Interviewer: The target is a PTS EIIB type-3 domain-containing protein from Thomasclavelia: MVKYVCKFHIISRLKIEKGAYIVKKIVLLCDTYNDMAIANNYLVSKMKEASIKDSIECEIYACSIHDICEKAIDADVVLLTPLICFKQFLIEKIVDCPVEQIGIGAYANIDGQYILDKAFSKISENYVS

The starting design is a 76-residue minibinder: SRAALIAKRPAHMAAYIALKRVRKAFEKAGDPEDADFIRQLKKAIRKKKRKLARLQDRIDNYQEGQPDEDDDDDDN

Modelled complex:
């Protein structure tokens, strides 16, 4: 069965109209290796480009698990890169928001639009209010 | 366990492919100011390729009692 993703543009327009007090925060939680910072930051930049194209106001950050309490605790969704996915149960005990794995294919392809769309779909499933 | 090592391969392969895609994008853009950045990318790609090779070697030569904990000694 194909799950219908909430209409992304409709949600974005409603949030703009209701004011800036609901700016969604997306955190890309990454492994600790500096060599991967290049790919992870490039993925963040592609997600930001997609948000601009779709006229979505949101905050997107990458951080390591070492910074989770400082930088991710107030996130609306946490996305896990493939190398950190094995720690999902631990991460879910730390943050109150949904935690979603970035698909291996989407990560390998640096598919910022797909990953951004998935992030907002997950926020909508959690009845964001 | 050997199965835990095998389960790590797709994530490391995705990381390797992601780095190569980033390098290709910057090479296609052709900005001379990116030369040092592209060199760093090539180094990171070589390191990840070696990580994949070492992971495969650990799988191929697996012996009971071998550690399968988080292995970050290969990446700096």
């Amino acid at each position: 069965m194909v799950k219908y993703v909430c209409k992304f543009h409709i949600i974005s327009r409603l949030k703009i109209e209701k004011g800036a007090y609901i700016v969604k925060k997306i955190v890309l939680l990454c492994d600790t290796y500096n060599d991967m910072a290049i790919a992870n930051n490039y993925l963040v930049s592609k997600m930001k480009e997609a948000s601009i194209k779709d006229s979505i106001e949101c905050e997107i950050y990458a951080c390591s698990i070492h910074d989770i309490c400082e930088k991710a605790i107030d996130a609306d969704v946490v996305l896990l890169t493939p190398l950190i996915c094995f720690k999902q149960f631990l991460i879910e005990k730390i943050v109150d928001c949904p935690v979603e794995q970035i698909g291996i294919g989407a990560y390998a392809n640096i598919d910022g639009q797909y990953i951004l769309d998935k992030a907002f779909s997950k926020i909508s499933e959690n009845y964001v209010s | 366990s050997r199965a835990a090592l095998i389960a790590k391969r797709p994530a490391h392969m995705a990381a390797y492919i992601a780095l190569k895609r980033v390098r290709k994008a910057f090479e296609k853009a052709g900005d001379p100011e990116d030369a040092d950045f592209i060199r760093q990318l090539k180094k990171a790609i070589r390191k990840k390729k070696r990580k994949l090779a070492r992971l495969q070697d650990r799988i191929d030569n697996y012996q009971e009692g071998q550690p399968d904990e988080d292995d970050d000694d290969d990446d700096n």

Where do they meet?

Designer: The structures and binding outcomes here are all computed, not measured. The binder's first helix lies across target Met36, Ala39, Tyr42, Pro82, Leu83, Ile104 and Tyr107 through Ile110. Its second meets target Asp35 and Ile38. Each trial substitutes binder residues in the baseline, the best design so far.

Interviewer: By your best estimate, does Ala25Asp strengthen, weaken or preserve binding?

Designer: Strengthens, by this estimate. Alanine hardly reaches target Tyr42, whereas aspartate rests against it and forms a hydrogen bond. That probably outweighs binder Arg21 losing its bond to the target's Ala108 backbone. Asp25 joins the baseline.

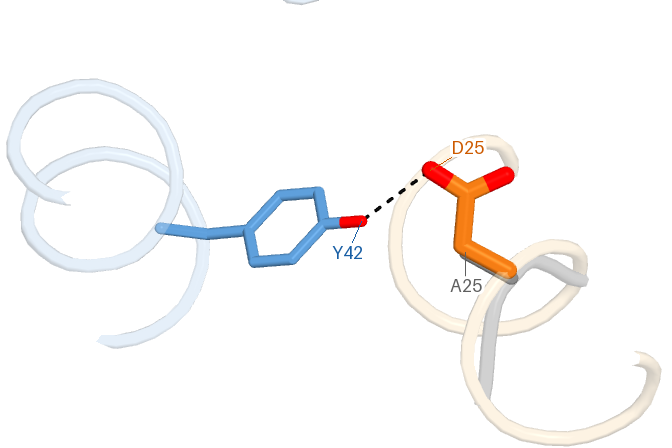
Ala25Asp beside Tyr42, with the old side chain gray, the new one orange and target residues blue. Throughout, dashed lines are the polar contacts of just the one model drawn; the discussion ignores those that don't recur across predictions.

Interviewer: Is binding impaired by Ala35Lys, Gln40Lys and Asn76Asp together?

Designer: No, it's predicted to be preserved. None of these positions keeps a steady target contact before or after, so the baseline stays.

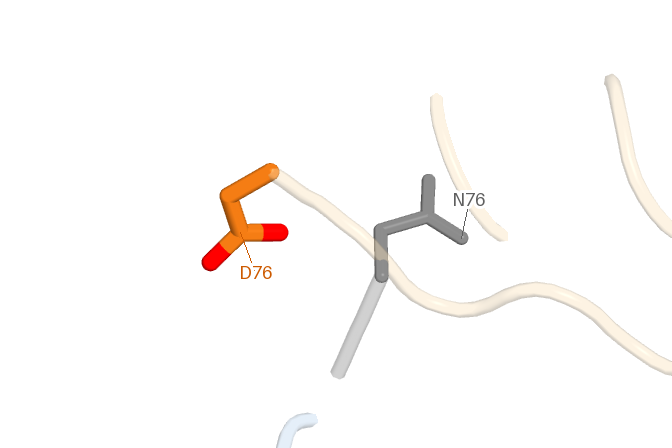
Asn76Asp, with the old binder overlaid on the new pose and no target residue nearby.

Interviewer: Any binding benefit from Ile6Glu?

Designer: No predicted benefit, no harm. Neither side chain at this first-helix position engages the target consistently. Ile6 stays.

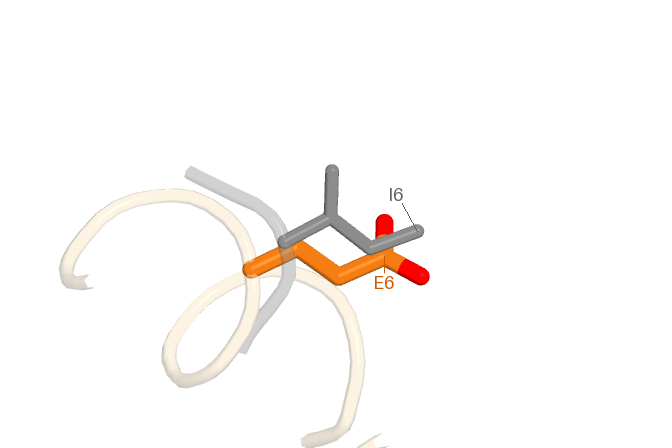
Ile6Glu, with no target residue close enough to draw.

Interviewer: Would Ala11Met bind any differently from the baseline?

Designer: Yes, much more weakly in the prediction, so it's dropped. Alanine nestles against target Pro82 and Leu83, while methionine keeps only Pro82. The space seems too tight for a long side chain, even a hydrophobic one.

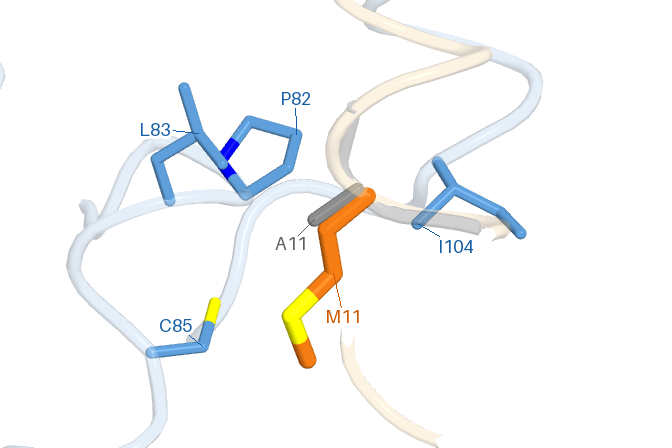
Ala11Met beside target Pro82, Leu83, Cys85 and Ile104.

Interviewer: What's your estimate for Ala18Leu with Arg39Lys?

Designer: Stronger binding, by this estimate, and both carry forward. Ala18 touches target Tyr107, Ala108 and Ile110; leucine trades Ala108 for target Ala39, which binder Leu19 releases. Binder Arg21 regains its backbone bond, and binder Gln40 reaches target Ile38. Leucine plausibly fills a hydrophobic hollow, and binder position 39 has no steady contact either way, but neither substitution is tested alone.

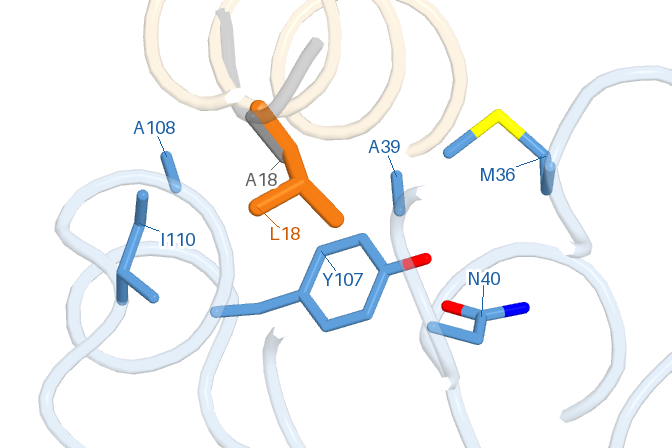
Ala18Leu among target Met36, Ala39, Asn40, Tyr107, Ala108 and Ile110.

Interviewer: Do Ala11Glu, Gln40Asp and Leu41Phe together impair binding?

Designer: Yes, severely, according to the prediction, and all are discarded. The baseline has Ala11 against target Pro82 and Leu83, and Gln40 and Leu41 against target Ile38. The variant has no reliable placement to compare. Crowding at 11 is plausible, but any of the three could contribute.

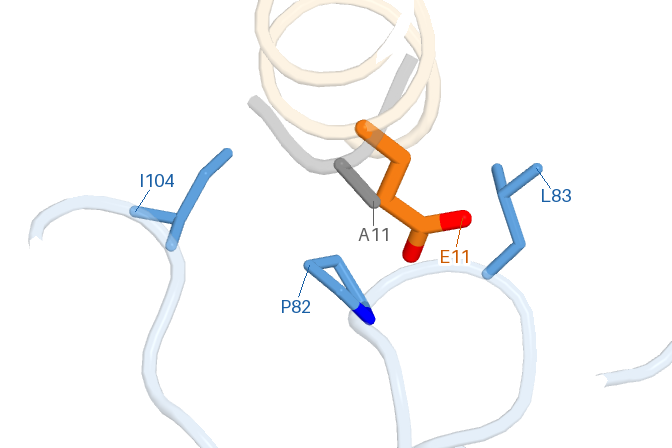
Ala11Glu near target Pro82, Leu83 and Ile104.

Interviewer: Any benefit from combining Leu18Met, Arg21Trp and Asp25Ser?

Designer: No predicted benefit or harm, so the baseline holds. The binder does sit differently. Met18 keeps target Tyr107 but exchanges Ala39 and Ile110 for Met36, Pro82, Leu83 and Ile104. Trp21 lies against target Ile104 and Ala108, while Ser25 leaves Tyr42 and takes over arginine's hydrogen bonds to Asn109 and the Ala108 backbone. The new contacts apparently offset the old.

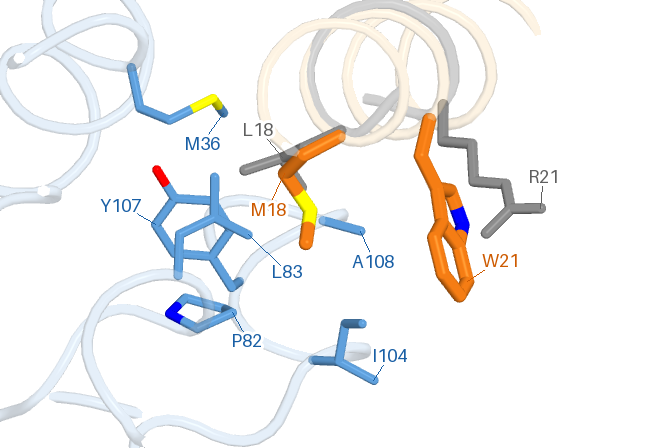
Leu18Met and Arg21Trp near target Met36, Pro82, Leu83, Ile104, Tyr107 and Ala108, with the old binder overlaid on the new pose.

Interviewer: Would Phe26Glu change how the binder holds on?

Designer: Yes, its predicted hold is far weaker. Phenylalanine leans on target Tyr42, while glutamate only grazes it. Losing that nonpolar surface is the likely cost, so Phe26 stays.

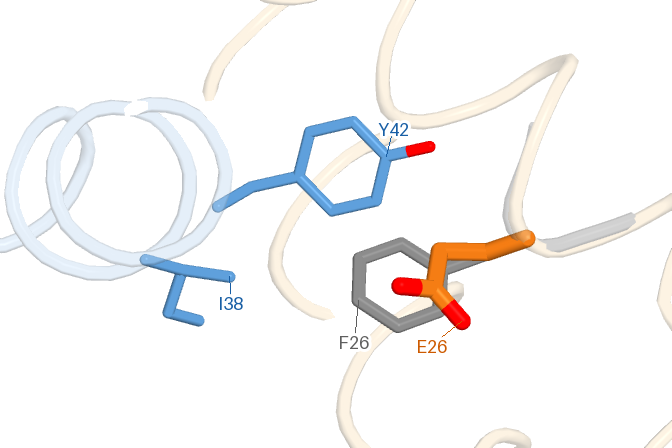
Phe26Glu beside target Ile38 and Tyr42.

Interviewer: Does Ala44Leu strengthen, weaken or preserve binding?

Designer: Weakens it greatly, by this estimate. Both side chains touch target Asp35. Binder Lys48 gains target Met36, but binder Leu41 loses target Ile38 and binder Ala15 loses target Leu83. The extra bulk on the second helix may lever the binder out of place. Ala44 stays.

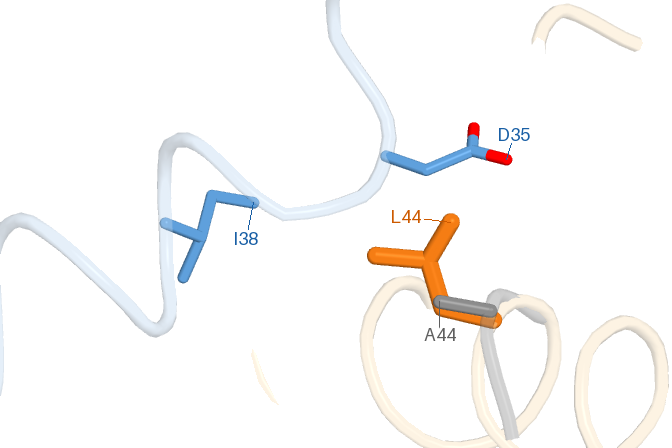
Ala44Leu beside target Asp35 and Ile38.

Interviewer: Is binding impaired by Ala14Tyr?

Designer: Yes, heavily, in the model. Alanine sits against target Ile104; with tyrosine, no dependable arrangement emerges. Presumably the ring doesn't fit, and Ala14 remains.

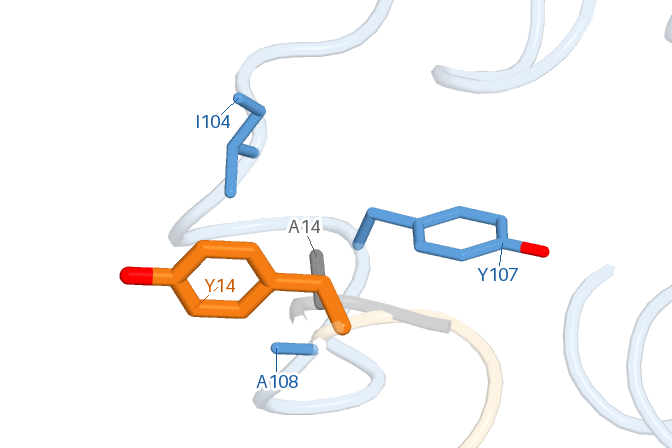
Ala14Tyr near target Ile104, Tyr107 and Ala108.

Interviewer: Any benefit from Pro10Ala with Leu18Ala?

Designer: None. The pair is a large predicted liability and is dropped. Position 10 just brushes target Ile104 either way. Ala18 swaps target Ala39 for Ala108, and although binder Leu19 recovers that contact, binder Ala15, Arg21 and Lys47 each lose an interaction. This suggests leucine helps seat the helix, though removing proline could matter too.

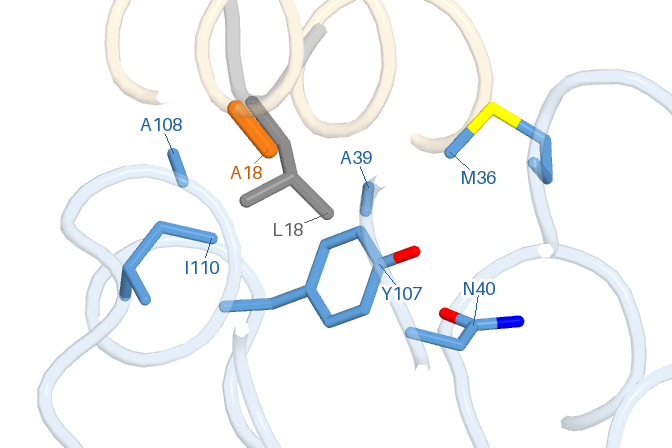
Leu18Ala among target Met36, Ala39, Asn40, Tyr107, Ala108 and Ile110.

Interviewer: Would Ala15Asp, Val22Thr and Phe37Ile together bind differently from the baseline?

Designer: Yes, more strongly in the prediction, and all three carry forward. Asp15 keeps target Met36, gives up Leu83 and hydrogen-bonds to Tyr107. Thr22 retains valine's contacts with target Ala39 and Tyr42, and Ile37 still meets target Ile38. Binder Ala7 and Lys8 now reach target Phe86, and binder Ala14 reaches Tyr107. The new bond and broader contact may explain the gain, but no single substitution can be credited.

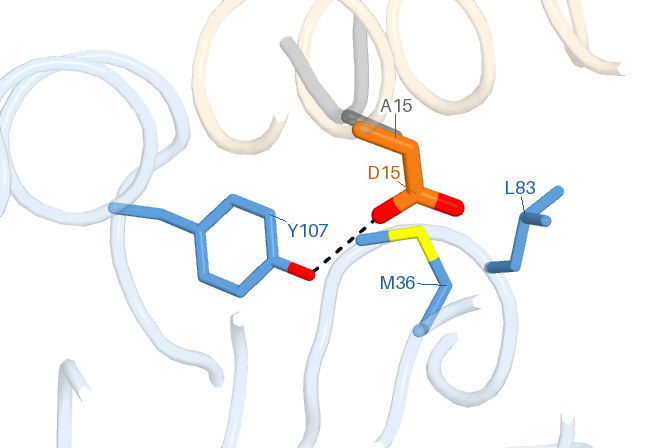
Ala15Asp beside target Met36, Leu83 and Tyr107.

Interviewer: What do you estimate Lys8Tyr does to binding?

Designer: Preserves it, by this estimate. Lysine's long chain already lies against target Phe86, and a ring making the same contact seems to add little. Lys8 stays.

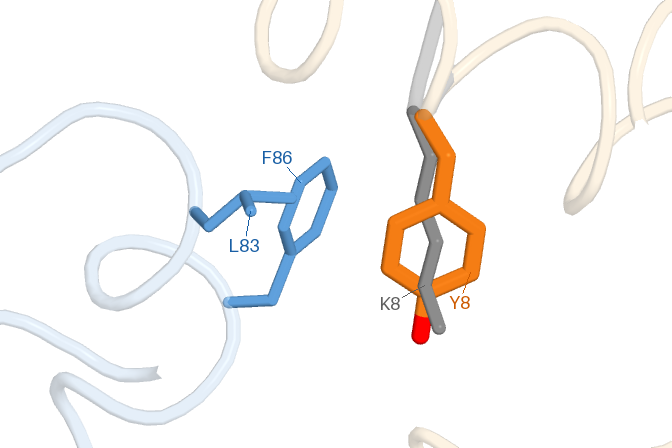
Lys8Tyr beside target Leu83 and Phe86.

Interviewer: Does Arg21Lys impair binding?

Designer: No, predicted binding is preserved. Lysine keeps the hydrogen bond to target Asn109 and the contact with Ile110, but loses arginine's packing against Asn109 and its Ala108 backbone bond. Those appear dispensable. The baseline keeps Arg21.

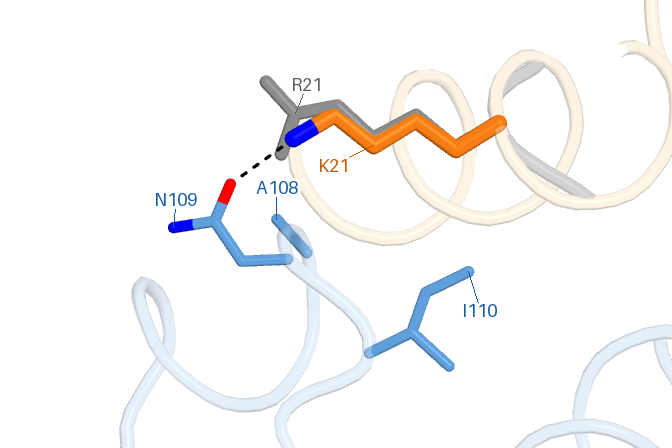
Arg21Lys beside target Ala108, Asn109 and Ile110.

Interviewer: Any benefit from Leu19Met?

Designer: Neither benefit nor harm is predicted. These similarly sized hydrophobic side chains both cover target Met36. Leu19 remains.

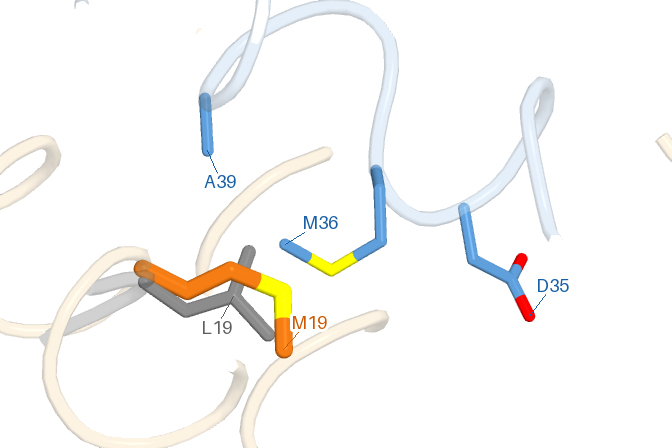
Leu19Met near target Asp35, Met36 and Ala39.

Interviewer: Would Ala11Arg with Asp25Val bind any differently?

Designer: Yes, far more weakly in the model, so neither is kept. The baseline's Ala11 fits against target Pro82 and Leu83, and its Asp25 bonds to Tyr42, but this variant finds no trustworthy position. Arginine may crowd the site, and valine's side chain cannot hydrogen-bond; their effects can't be separated.

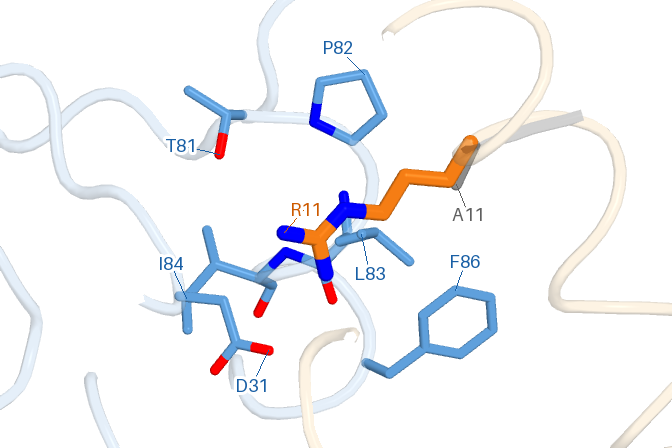
Ala11Arg near target Asp31, Thr81, Pro82, Leu83, Ile84 and Phe86, with the variant overlaid on the earlier pose.

Interviewer: And your estimate for Ala11Arg, Leu18Ala and Glu33Ala together?

Designer: Much weaker binding, by this estimate, leaving the baseline unchanged. Arg11 still touches target Pro82 and Leu83, but Ala18 loses target Ala39 and Ile110 while picking up Ala108. Loop position 33 has no steady contact either way. Binder Asp15 gains target Leu83, yet both Phe86 contacts disappear, as does binder Ala14's with Tyr107. Bulk at 11 and a gap at 18 could both unseat the helix.

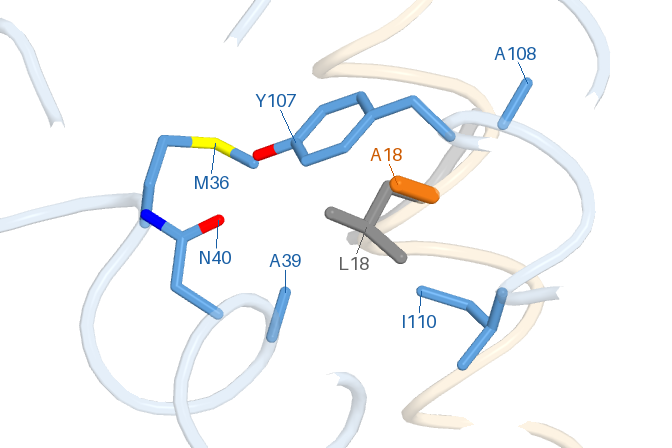
Leu18Ala beside target Met36, Ala39, Asn40, Tyr107, Ala108 and Ile110.

Interviewer: Which design is best overall?

Designer: The one carrying Ala15Asp, Ala18Leu, Val22Thr, Ala25Asp, Phe37Ile and Arg39Lys. It has a confidently modelled interface and is predicted to bind far better than the start: SRAALIAKRPAHMADYILLKRTRKDFEKAGDPEDADIIKQLKKAIRKKKRKLARLQDRIDNYQEGQPDEDDDDDDN

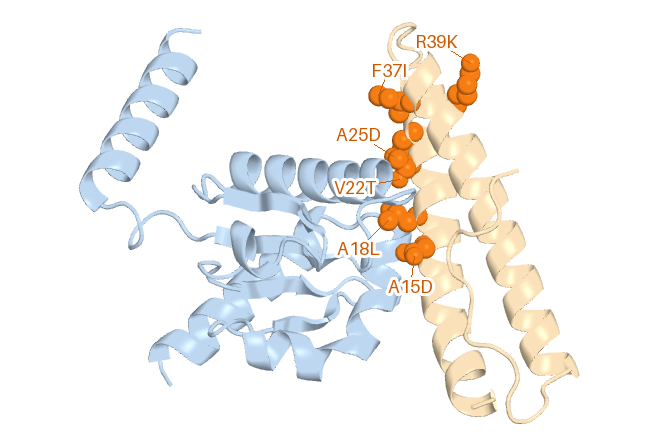
The final complex, with the target pale blue, the binder pale orange and the changed side chains as orange spheres.

Interviewer: So what does this target want from a binder?

Designer: The predictions favor a close-fitting first helix: alanine at 11 against target Pro82 and Leu83, alanine at 14 against Ile104, and a larger hydrophobe such as leucine at 18 among Ala39, Tyr107 and Ile110. Target Tyr42 suits phenylalanine at 26 and a hydrogen-bonding aspartate at 25. Aspartate at 15 similarly pairs with Tyr107, though that evidence comes from a combined change. Binder positions 8, 19 and 21 tolerate the alternatives tried.

On the second helix, the best model keeps binder Ile37, Gln40 and Leu41 against target Ile38, with Ala44 beside target Asp35 and Lys47 forming a salt bridge to it. The predictions argue against enlarging binder positions 11, 14 or 44, putting glutamate at 26 and, less certainly, shrinking 18.